The target is the ATP synthase epsilon chain.

Target sequence: MLKIKIITKNKTIESNLEANSIIMPTTLGPAGVLNNHDNMVILLNVGIAVVECVNEKRKYLIKNGVCKILNNSITLLCDNCETKEEINIKQAKMDKEKYQKEVDQININKDEYQKSYKKLEEAKFKIMMMEN

Starting nanobody, numbered sequentially along the chain: QVQLVESGGGLVQSGDSLRLSCTASGRISRFALLGWYRQAPGKRRELVADIILEDIAEYADSVKGRFTISRDNTKDTVYLQMNSLKPEDTAVYYCNAMRAYSSTSYWGKGTQVTVSS

Structure prediction before any mutation:
């Protein structure tokens, strides 16, 4: 089985989660890892990581980071990571409306557009996590 | 294409310190993972320490608090500072490097560390 550690600079989200598989948001698109995967370092993007445990799925909202795969040990080092219980769905819906307006209306520079687009994308993922 | 050359090994007494160096023939900034492995006779090669990106280090339990991994991109060199050496640390130490999204590992030829009691 996979042994999964999920940490941020501030806390440990999972120290030794046993799983059959994980699907992660990577800078090259979604990537799946099963038992006996080659050793690899993967760059994480914003999105939902899905861990397939024996009797349940666990979901984590990832905000960029890196994943180290050594044998069956998987370490996710995330800039931020939120579980379903940590998400405020009301705030996420408000954020989606706010950042959608910013993205739609603005004669802004590329940097401000990219910031608002990233926040909009994050809000959509939070809603997606809660509506599964 | 990248060559890794370890140096700094030798024979020391228990309690001594050594610093291993691994110099690359190319830029180490291209690697997402740099690490040190060791292999004692008749044993499997095992991870000692690695460093992810610039500064995220992990250590084997047997060396925590005694060993420190670091990197210097300006010298294209990875270091392993080994303090409070024990006879159990006796092994050939290998430098290892990996790029992101690649399963290819680059290995040095190793440097012998021998710790006498």
């Amino acid at each position: 089985m996979l042994k999964i550690k999920i940490i941020t600079k501030n806390k440990t989200i999972e120290s030794n989660l046993e799983a059959n598989s994980i699907i992660m948001p990577t800078t090259l698109g979604p990537a799946g890892v099963l038992n006996n995967h080659d050793n690899m370092v993967i760059l994480l993007n914003v999105g939902i990581a899905v861990v397939e445990c024996v009797n349940e799925k666990r979901k984590y909202l990832i905000k960029n980071g890196v994943c180290k795969i050594l044998n069956n040990s998987i370490t996710l080092l995330c800039d931020n990571c939120e579980t379903k219980e940590e998400i405020n769905i009301k705030q996420a819906k408000m954020d989606k409306e706010k950042y959608q307006k910013e993205v739609d209306q603005i004669n802004i520079n590329k940097d401000e557009y990219q910031k608002s687009y990233k926040k909009l994308e994050e809000a959509k993922f939070k809603i997606m996590m809660m509506e599964n | 294409q990248v060559q890794l050359v370890e140096s700094g090994g030798g024979l020391v007494q228990s309690g001594d310190s050594l610093r291993l160096s691994c110099t690359a023939s190319g830029r180490i900034s291209r690697f997402a993972l740099l690490g040190w492995y060791r292999q004692a006779p008749g044993k499997r090669r095992e991870l000692v320490a690695d460093i992810i990106l610039e500064d995220i280090a992990e250590y084997a339990d047997s060396v925590k608090g005694r060993f420190t991994i670091s990197r210097d991109n300006t010298k294209d060199t990875v270091y392993l500072q080994m303090n409070s050496l024990k006879p159990e640390d006796t092994a050939v130490y290998y430098c290892n490097a990996m790029r992101a999204y690649s399963s290819t590992s680059y290995w040095g030829k190793g440097t012998q560390v021998t710790v006498s009691s």

All structures and binding outcomes here are computed predictions, and none comes from an assay.

With E58I in the nanobody's CDR2, predicted binding comes out about equal to the starting design, which remains the reference. Binder E58 forms salt bridges with the target's K5 and K68, whereas isoleucine packs against the target's I7 and L77. The pose shifts: binder Y37 now hydrogen-bonds to target K68, and binder I56 moves from target L77 to D79. The new contacts may roughly offset the lost charge pairing.

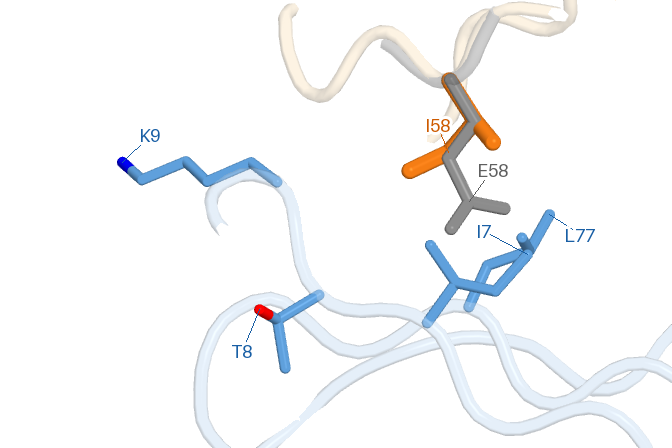
E58I near target I7, K9 and L77, with the old binder laid onto the new pose; the old side chain is gray, the new one orange and the target's residues blue. These views use one predicted model apiece and draw its polar contacts as dashes; the discussion ignores those that don't recur across predictions.

A32Q, in CDR1, seems to leave predicted affinity intact, and the reference is unchanged. The alanine rests against the target's V41, while the longer, polar glutamine only grazes V41 and L43. Binder A100 picks up a contact with target V41, which may make up the difference.

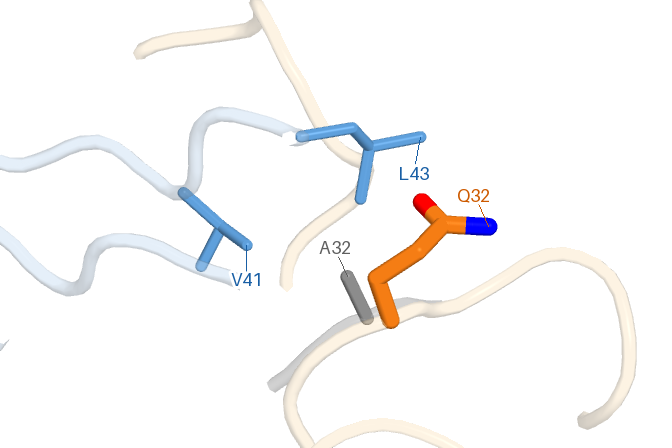
A32Q beside target V41 and L43.

The predicted binding outcome for A100D, with the reference as the point of comparison, is a loss. This CDR3 position packs against the target's L43 as either alanine or aspartate, so the contacts alone do not explain the result. A plausible cost is that a carboxylate next to a leucine gives up some water without finding a charged partner.

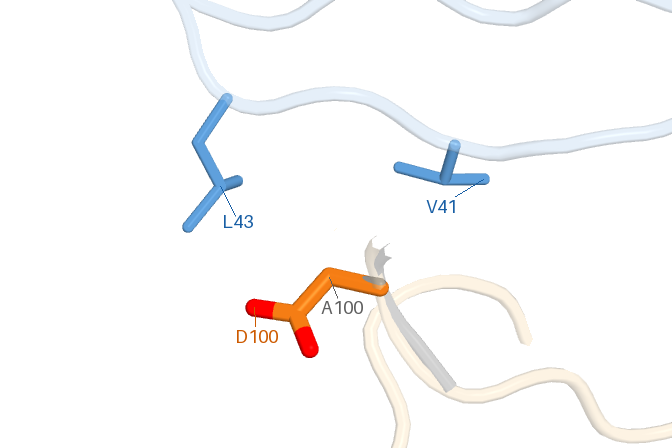
A100D beside target V41 and L43.

When Y101T is applied, modelled contact with the target should weaken relative to the reference. Binder Y101, in CDR3, packs against the target's T26, L28, I42 and L43. It also hydrogen-bonds to T27 and to the backbone of T27 and L43, and pairs backbone to backbone with V41. Threonine keeps only the L28 packing and the V41 pairing, and binder S103 loses touch with target D38. This short, branched side chain apparently cannot reach the polar partners in the site.

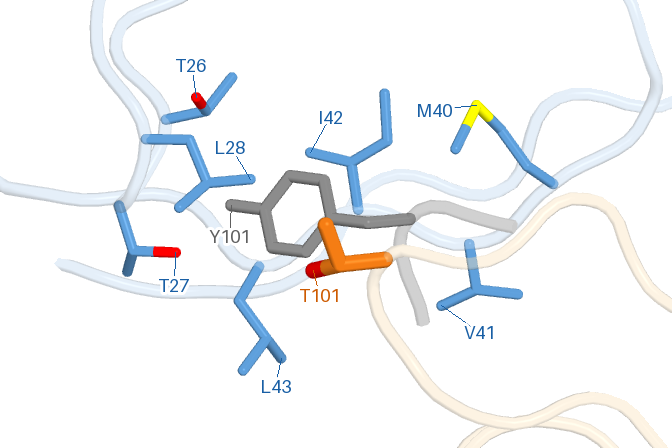
Y101T among target T27, L28, V41, I42 and L43.

With E58H, predicted binding comes out weaker than for the reference. Histidine gives up the salt bridges to the target's K5 and K68 and lies against I7 and L77. Elsewhere, binder D55 gains a salt bridge to target K9, but binder A32, I52 and M98 lose their contacts with target V41, K68 and N39, respectively. Isoleucine touches the same target residues at no evident cost, so the more polar imidazole may be a poorer match for that aliphatic patch.

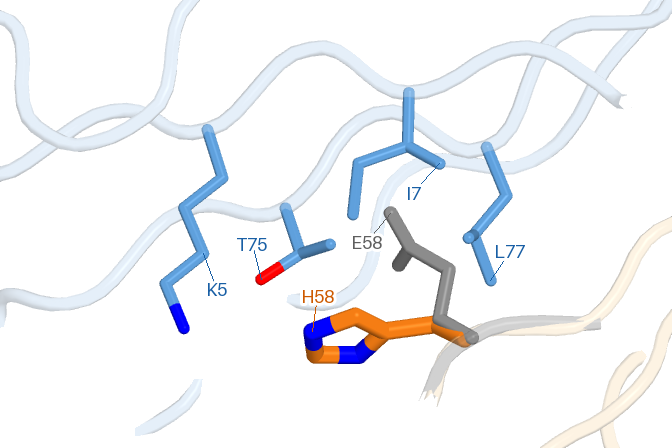
E58H near target K5, I7, T75 and L77, with the old binder laid onto the new pose.

E58K seems to diminish predicted affinity sharply compared with the reference. The mutant has no reliable binding pose, so its contacts cannot be read. The substitution puts a positive charge where glutamate pairs with the target's K5 and K68, and repulsion among the lysines is the likely problem.

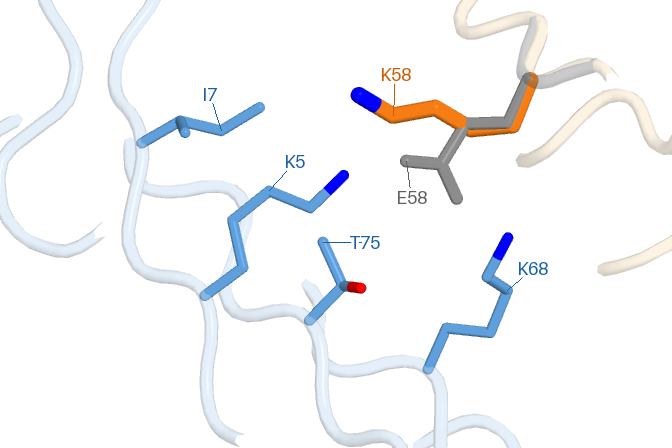
E58K near target K5, I7, K68 and T75, with the mutant laid onto the earlier design's pose.

The predicted binding outcome for I52W/E58R, set against the reference, is a large loss, and the complex cannot be modelled with confidence. In the reference, CDR2 residue I52 packs against the target's V66 and K68, where tryptophan could be too bulky. Arginine at binder position 58 repeats the charge reversal of E58K, which could be enough by itself. The effect of the tryptophan is therefore unknown.

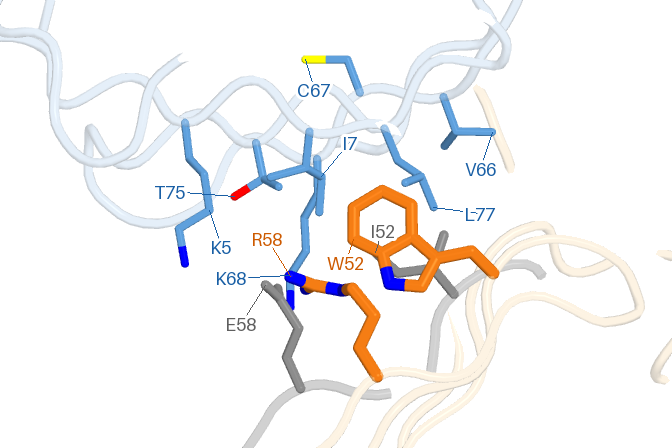
I52W/E58R near target K5, I7, V66, K68 and L77.

When L33E is applied, modelled contact with the target should be weaker than in the reference. Binder L33, in CDR1, packs against the target's V41 and K68. Glutamate might look like a partner for that lysine, but it hardly reaches either residue, and the salt bridge from binder E58 to target K5 disappears too. The position appears to depend on a close nonpolar fit.

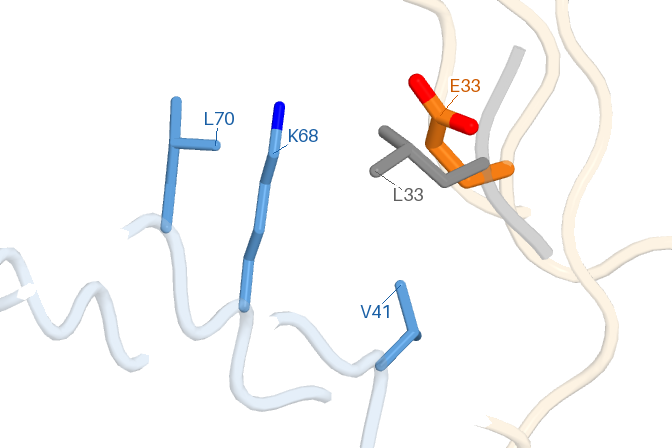
L33E near target V41, K68 and L70.

With D50G, predicted binding comes out far weaker than for the reference, and no dependable pose emerges. Binder D50, in CDR2, forms a salt bridge with the target's K68. Glycine removes the side chain altogether and may also loosen the local backbone. The size of the loss suggests that this charge pair anchors the interface, and that binder E58 cannot cover for it.

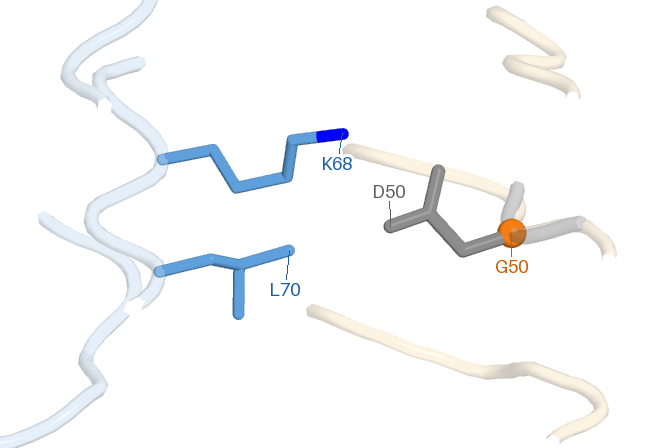
D50G near target K68 and L70, with the mutant laid onto the earlier design's pose.

Y101V seems to diminish predicted affinity greatly relative to the reference, leaving no credible pose. Valine is shaped much like threonine but has no hydroxyl, so its side chain offers no hydrogen bond to the target's T27 or the nearby backbone. Its larger loss suggests that this site needs polar groups, despite being lined by the target's L28, I42 and L43.

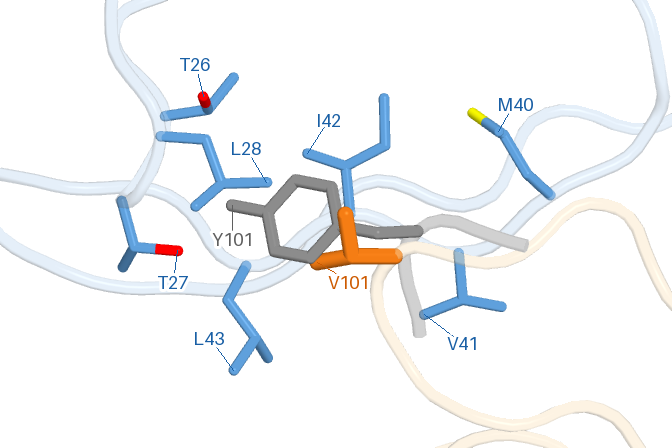
Y101V among target T27, L28, V41, I42 and L43.

The predicted binding outcome for S103T, compared with the reference, is a gain, and this mutant becomes the new reference. In CDR3, serine packs against the target's D38, whereas threonine only brushes D38, N39 and M40, so the local contacts do not account for the improvement. Farther away, binder D55 gains packing and a salt bridge with target K9, and binder I52 trades target K68 for G65. Binder A32 and M98 lose their contacts with target V41 and N39. The added methyl may act indirectly, through how the nanobody sits.

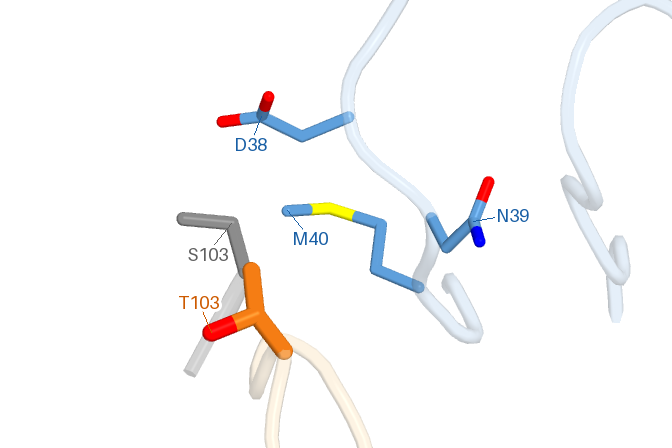
S103T beside target D38, N39 and M40.

When L33R/S102E is applied, modelled contact with the target should weaken severely relative to the new reference. No pose is trustworthy. Arginine replaces the leucine that lies against the target's V41 and K68, bringing a positive charge close to that lysine. Glutamate replaces a CDR3 serine that only skims the target's N39, M40 and V41. Repulsion from the arginine is plausible, but the substitutions cannot be judged separately.

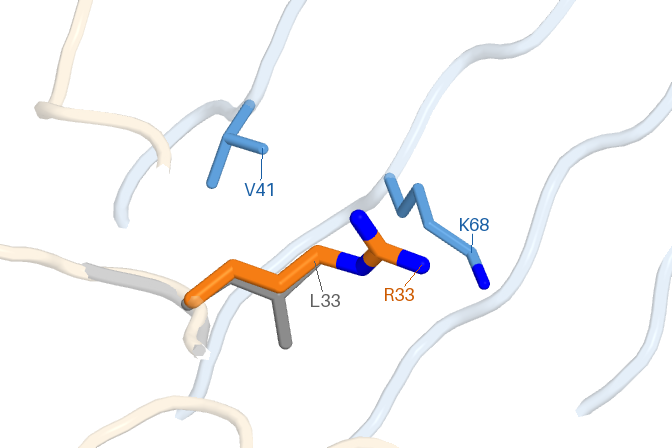
L33R near target V41 and K68, with the mutant laid onto the earlier design's pose.

With L33Y, predicted binding comes out weaker than for the reference. Tyrosine keeps leucine's contacts with the target's V41 and K68 and extends to L70, while binder D50 and I52 gain packing against target K68. However, binder I52 loses target G65 and L77, and binder D55 no longer packs against target K9. The ring may nudge CDR2 out of place, so that a wider local footprint does not improve the overall fit.

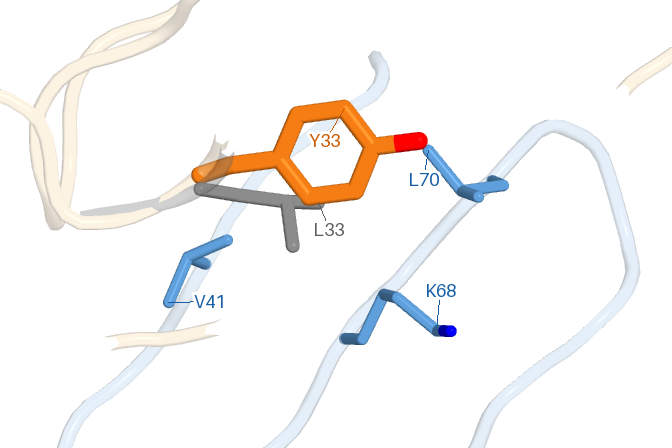
L33Y near target V41, K68 and L70, with the old binder laid onto the new pose.

I56R/S102T seems to diminish predicted affinity relative to the reference. CDR2 residue I56 packs against the target's L77, C78 and D79. Arginine keeps the L77 packing, hydrogen-bonds to that residue's backbone and forms a salt bridge with D79, but binder D55 loses its salt bridge to target K9. Binder position 102 remains marginal as threonine, just touching target N39 and M40. The exchange of charge pairs may be unprofitable, though neither substitution is tested alone.

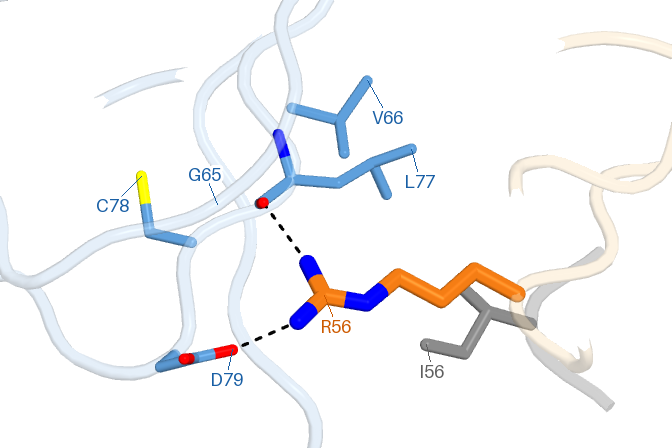
I56R near target V66, L77, C78 and D79, with the old binder laid onto the new pose.

The predicted binding outcome for I52L/Y101N, measured against the reference's prediction, is a gain, and both substitutions are carried forward. Binder L52 keeps the target's V66 and L77 and exchanges G65 for V41 and K68. Binder N101 gives up target I42 and the hydrogen bond to the T27 backbone. It still packs against target L28 and L43 and hydrogen-bonds to T27 and the backbone of V41 and L43. Binder A32, L53 and T103 gain contacts with target V41, V66 and M40, respectively, while binder D55 lets go of target K9.

Asparagine thus preserves polar contacts that threonine loses, which suggests that an aromatic ring is not essential at position 101. The gain cannot be credited to either substitution individually.

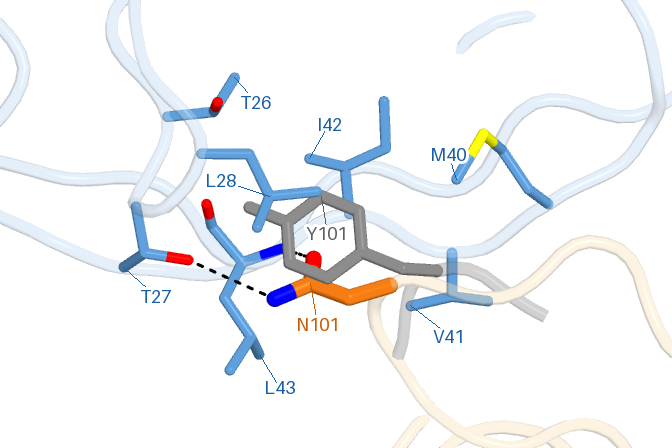
Y101N among target T27, L28, V41, I42 and L43.

When I56Y is applied, modelled contact with the target should strengthen over the updated reference, and the tyrosine is kept. Binder I56 at this stage packs against the target's I7 and L77. Tyrosine retains those contacts and adds T75, with no other change apparent at the interface. Its broad ring probably covers more of this largely nonpolar strand surface.

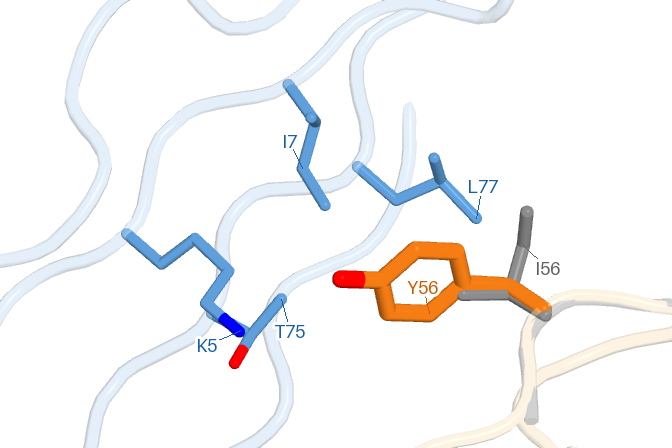
I56Y near target K5, I7, T75 and L77.

With D50S, predicted binding comes out far weaker than for the reference. Aspartate packs against the target's K68 and forms a salt bridge with it, while serine manages only a hydrogen bond. Taken with D50G, this suggests that the negative charge itself matters and that a small neutral polar group cannot replace it.

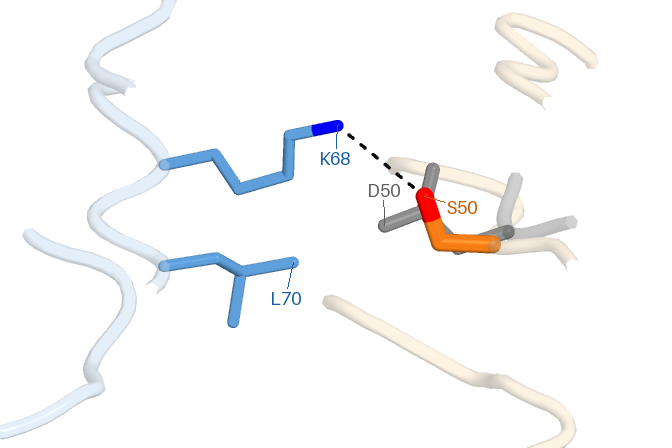
D50S near target K68 and L70.

L53Y/Y56D seems to diminish predicted affinity steeply compared with the reference. Binder position 53, in CDR2, packs against the target's V66 as either leucine or tyrosine. Aspartate at position 56 keeps target L77 but loses I7 and T75, and binder L52 comes away from target K68. Replacing the ring with a short, charged group on a nonpolar surface is the likelier cause, although L53Y may contribute.

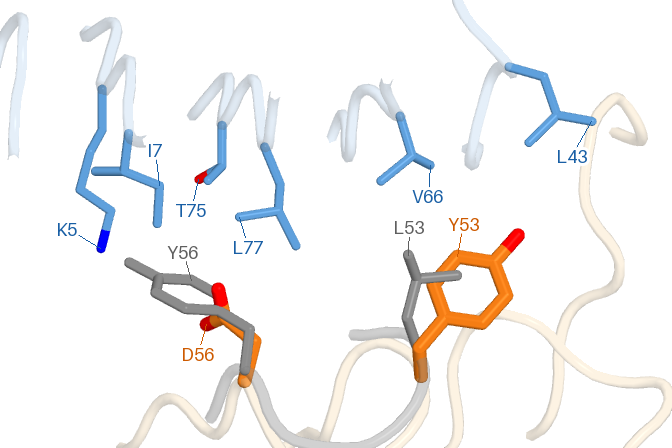
L53Y/Y56D near target I7, V66, T75 and L77.

The best design overall is I52L/I56Y/Y101N/S103T. It is predicted to bind far better than the starting nanobody, and its interface is modelled with confidence.

Final sequence: QVQLVESGGGLVQSGDSLRLSCTASGRISRFALLGWYRQAPGKRRELVADILLEDYAEYADSVKGRFTISRDNTKDTVYLQMNSLKPEDTAVYYCNAMRANSTTSYWGKGTQVTVSS

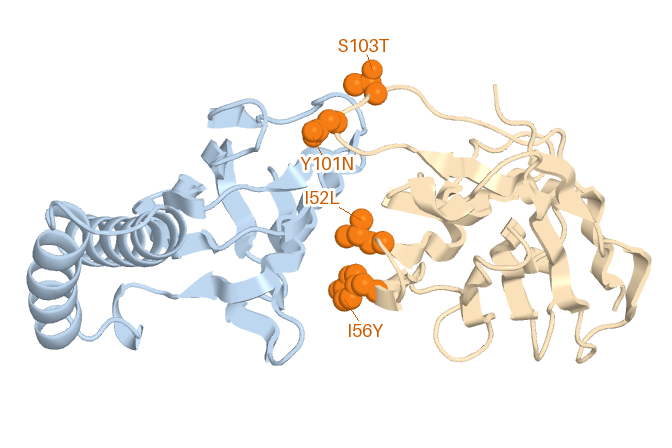
The whole final complex, with the target pale blue, the binder pale orange and the side chains that differ from the start as orange spheres.

For this target, the predictions favor acidic binder residues facing its lysines, surrounded by well-fitted nonpolar packing. Aspartate at binder position 50, paired with target K68, looks the hardest to replace. Glutamate at 58 pairs with target K5 and K68, though isoleucine does about as well in a shifted pose. The favored packing comes from leucine at 33 against target V41 and K68, leucine at 52 across target V41, V66, K68 and L77, and tyrosine at 56 over target I7, T75 and L77.

In CDR3, the predictions favor a residue at 101 that can hydrogen-bond to target T27 and the L43 backbone while its own backbone pairs with target V41. Tyrosine does this, as does asparagine in the design that also carries L52. Alanine is preferred to aspartate at 100, beside target L43, and threonine to serine at 103, beside target M40, while position 32 tolerates glutamine.

The predictions argue against lysine or histidine at binder position 58, loss of the acid at 50, threonine or valine at 101, and glutamate or tyrosine at 33. Arginine at 33, 56 or 58 and aspartate at 56 also appear only in mutants predicted to bind worse, though always alongside another substitution.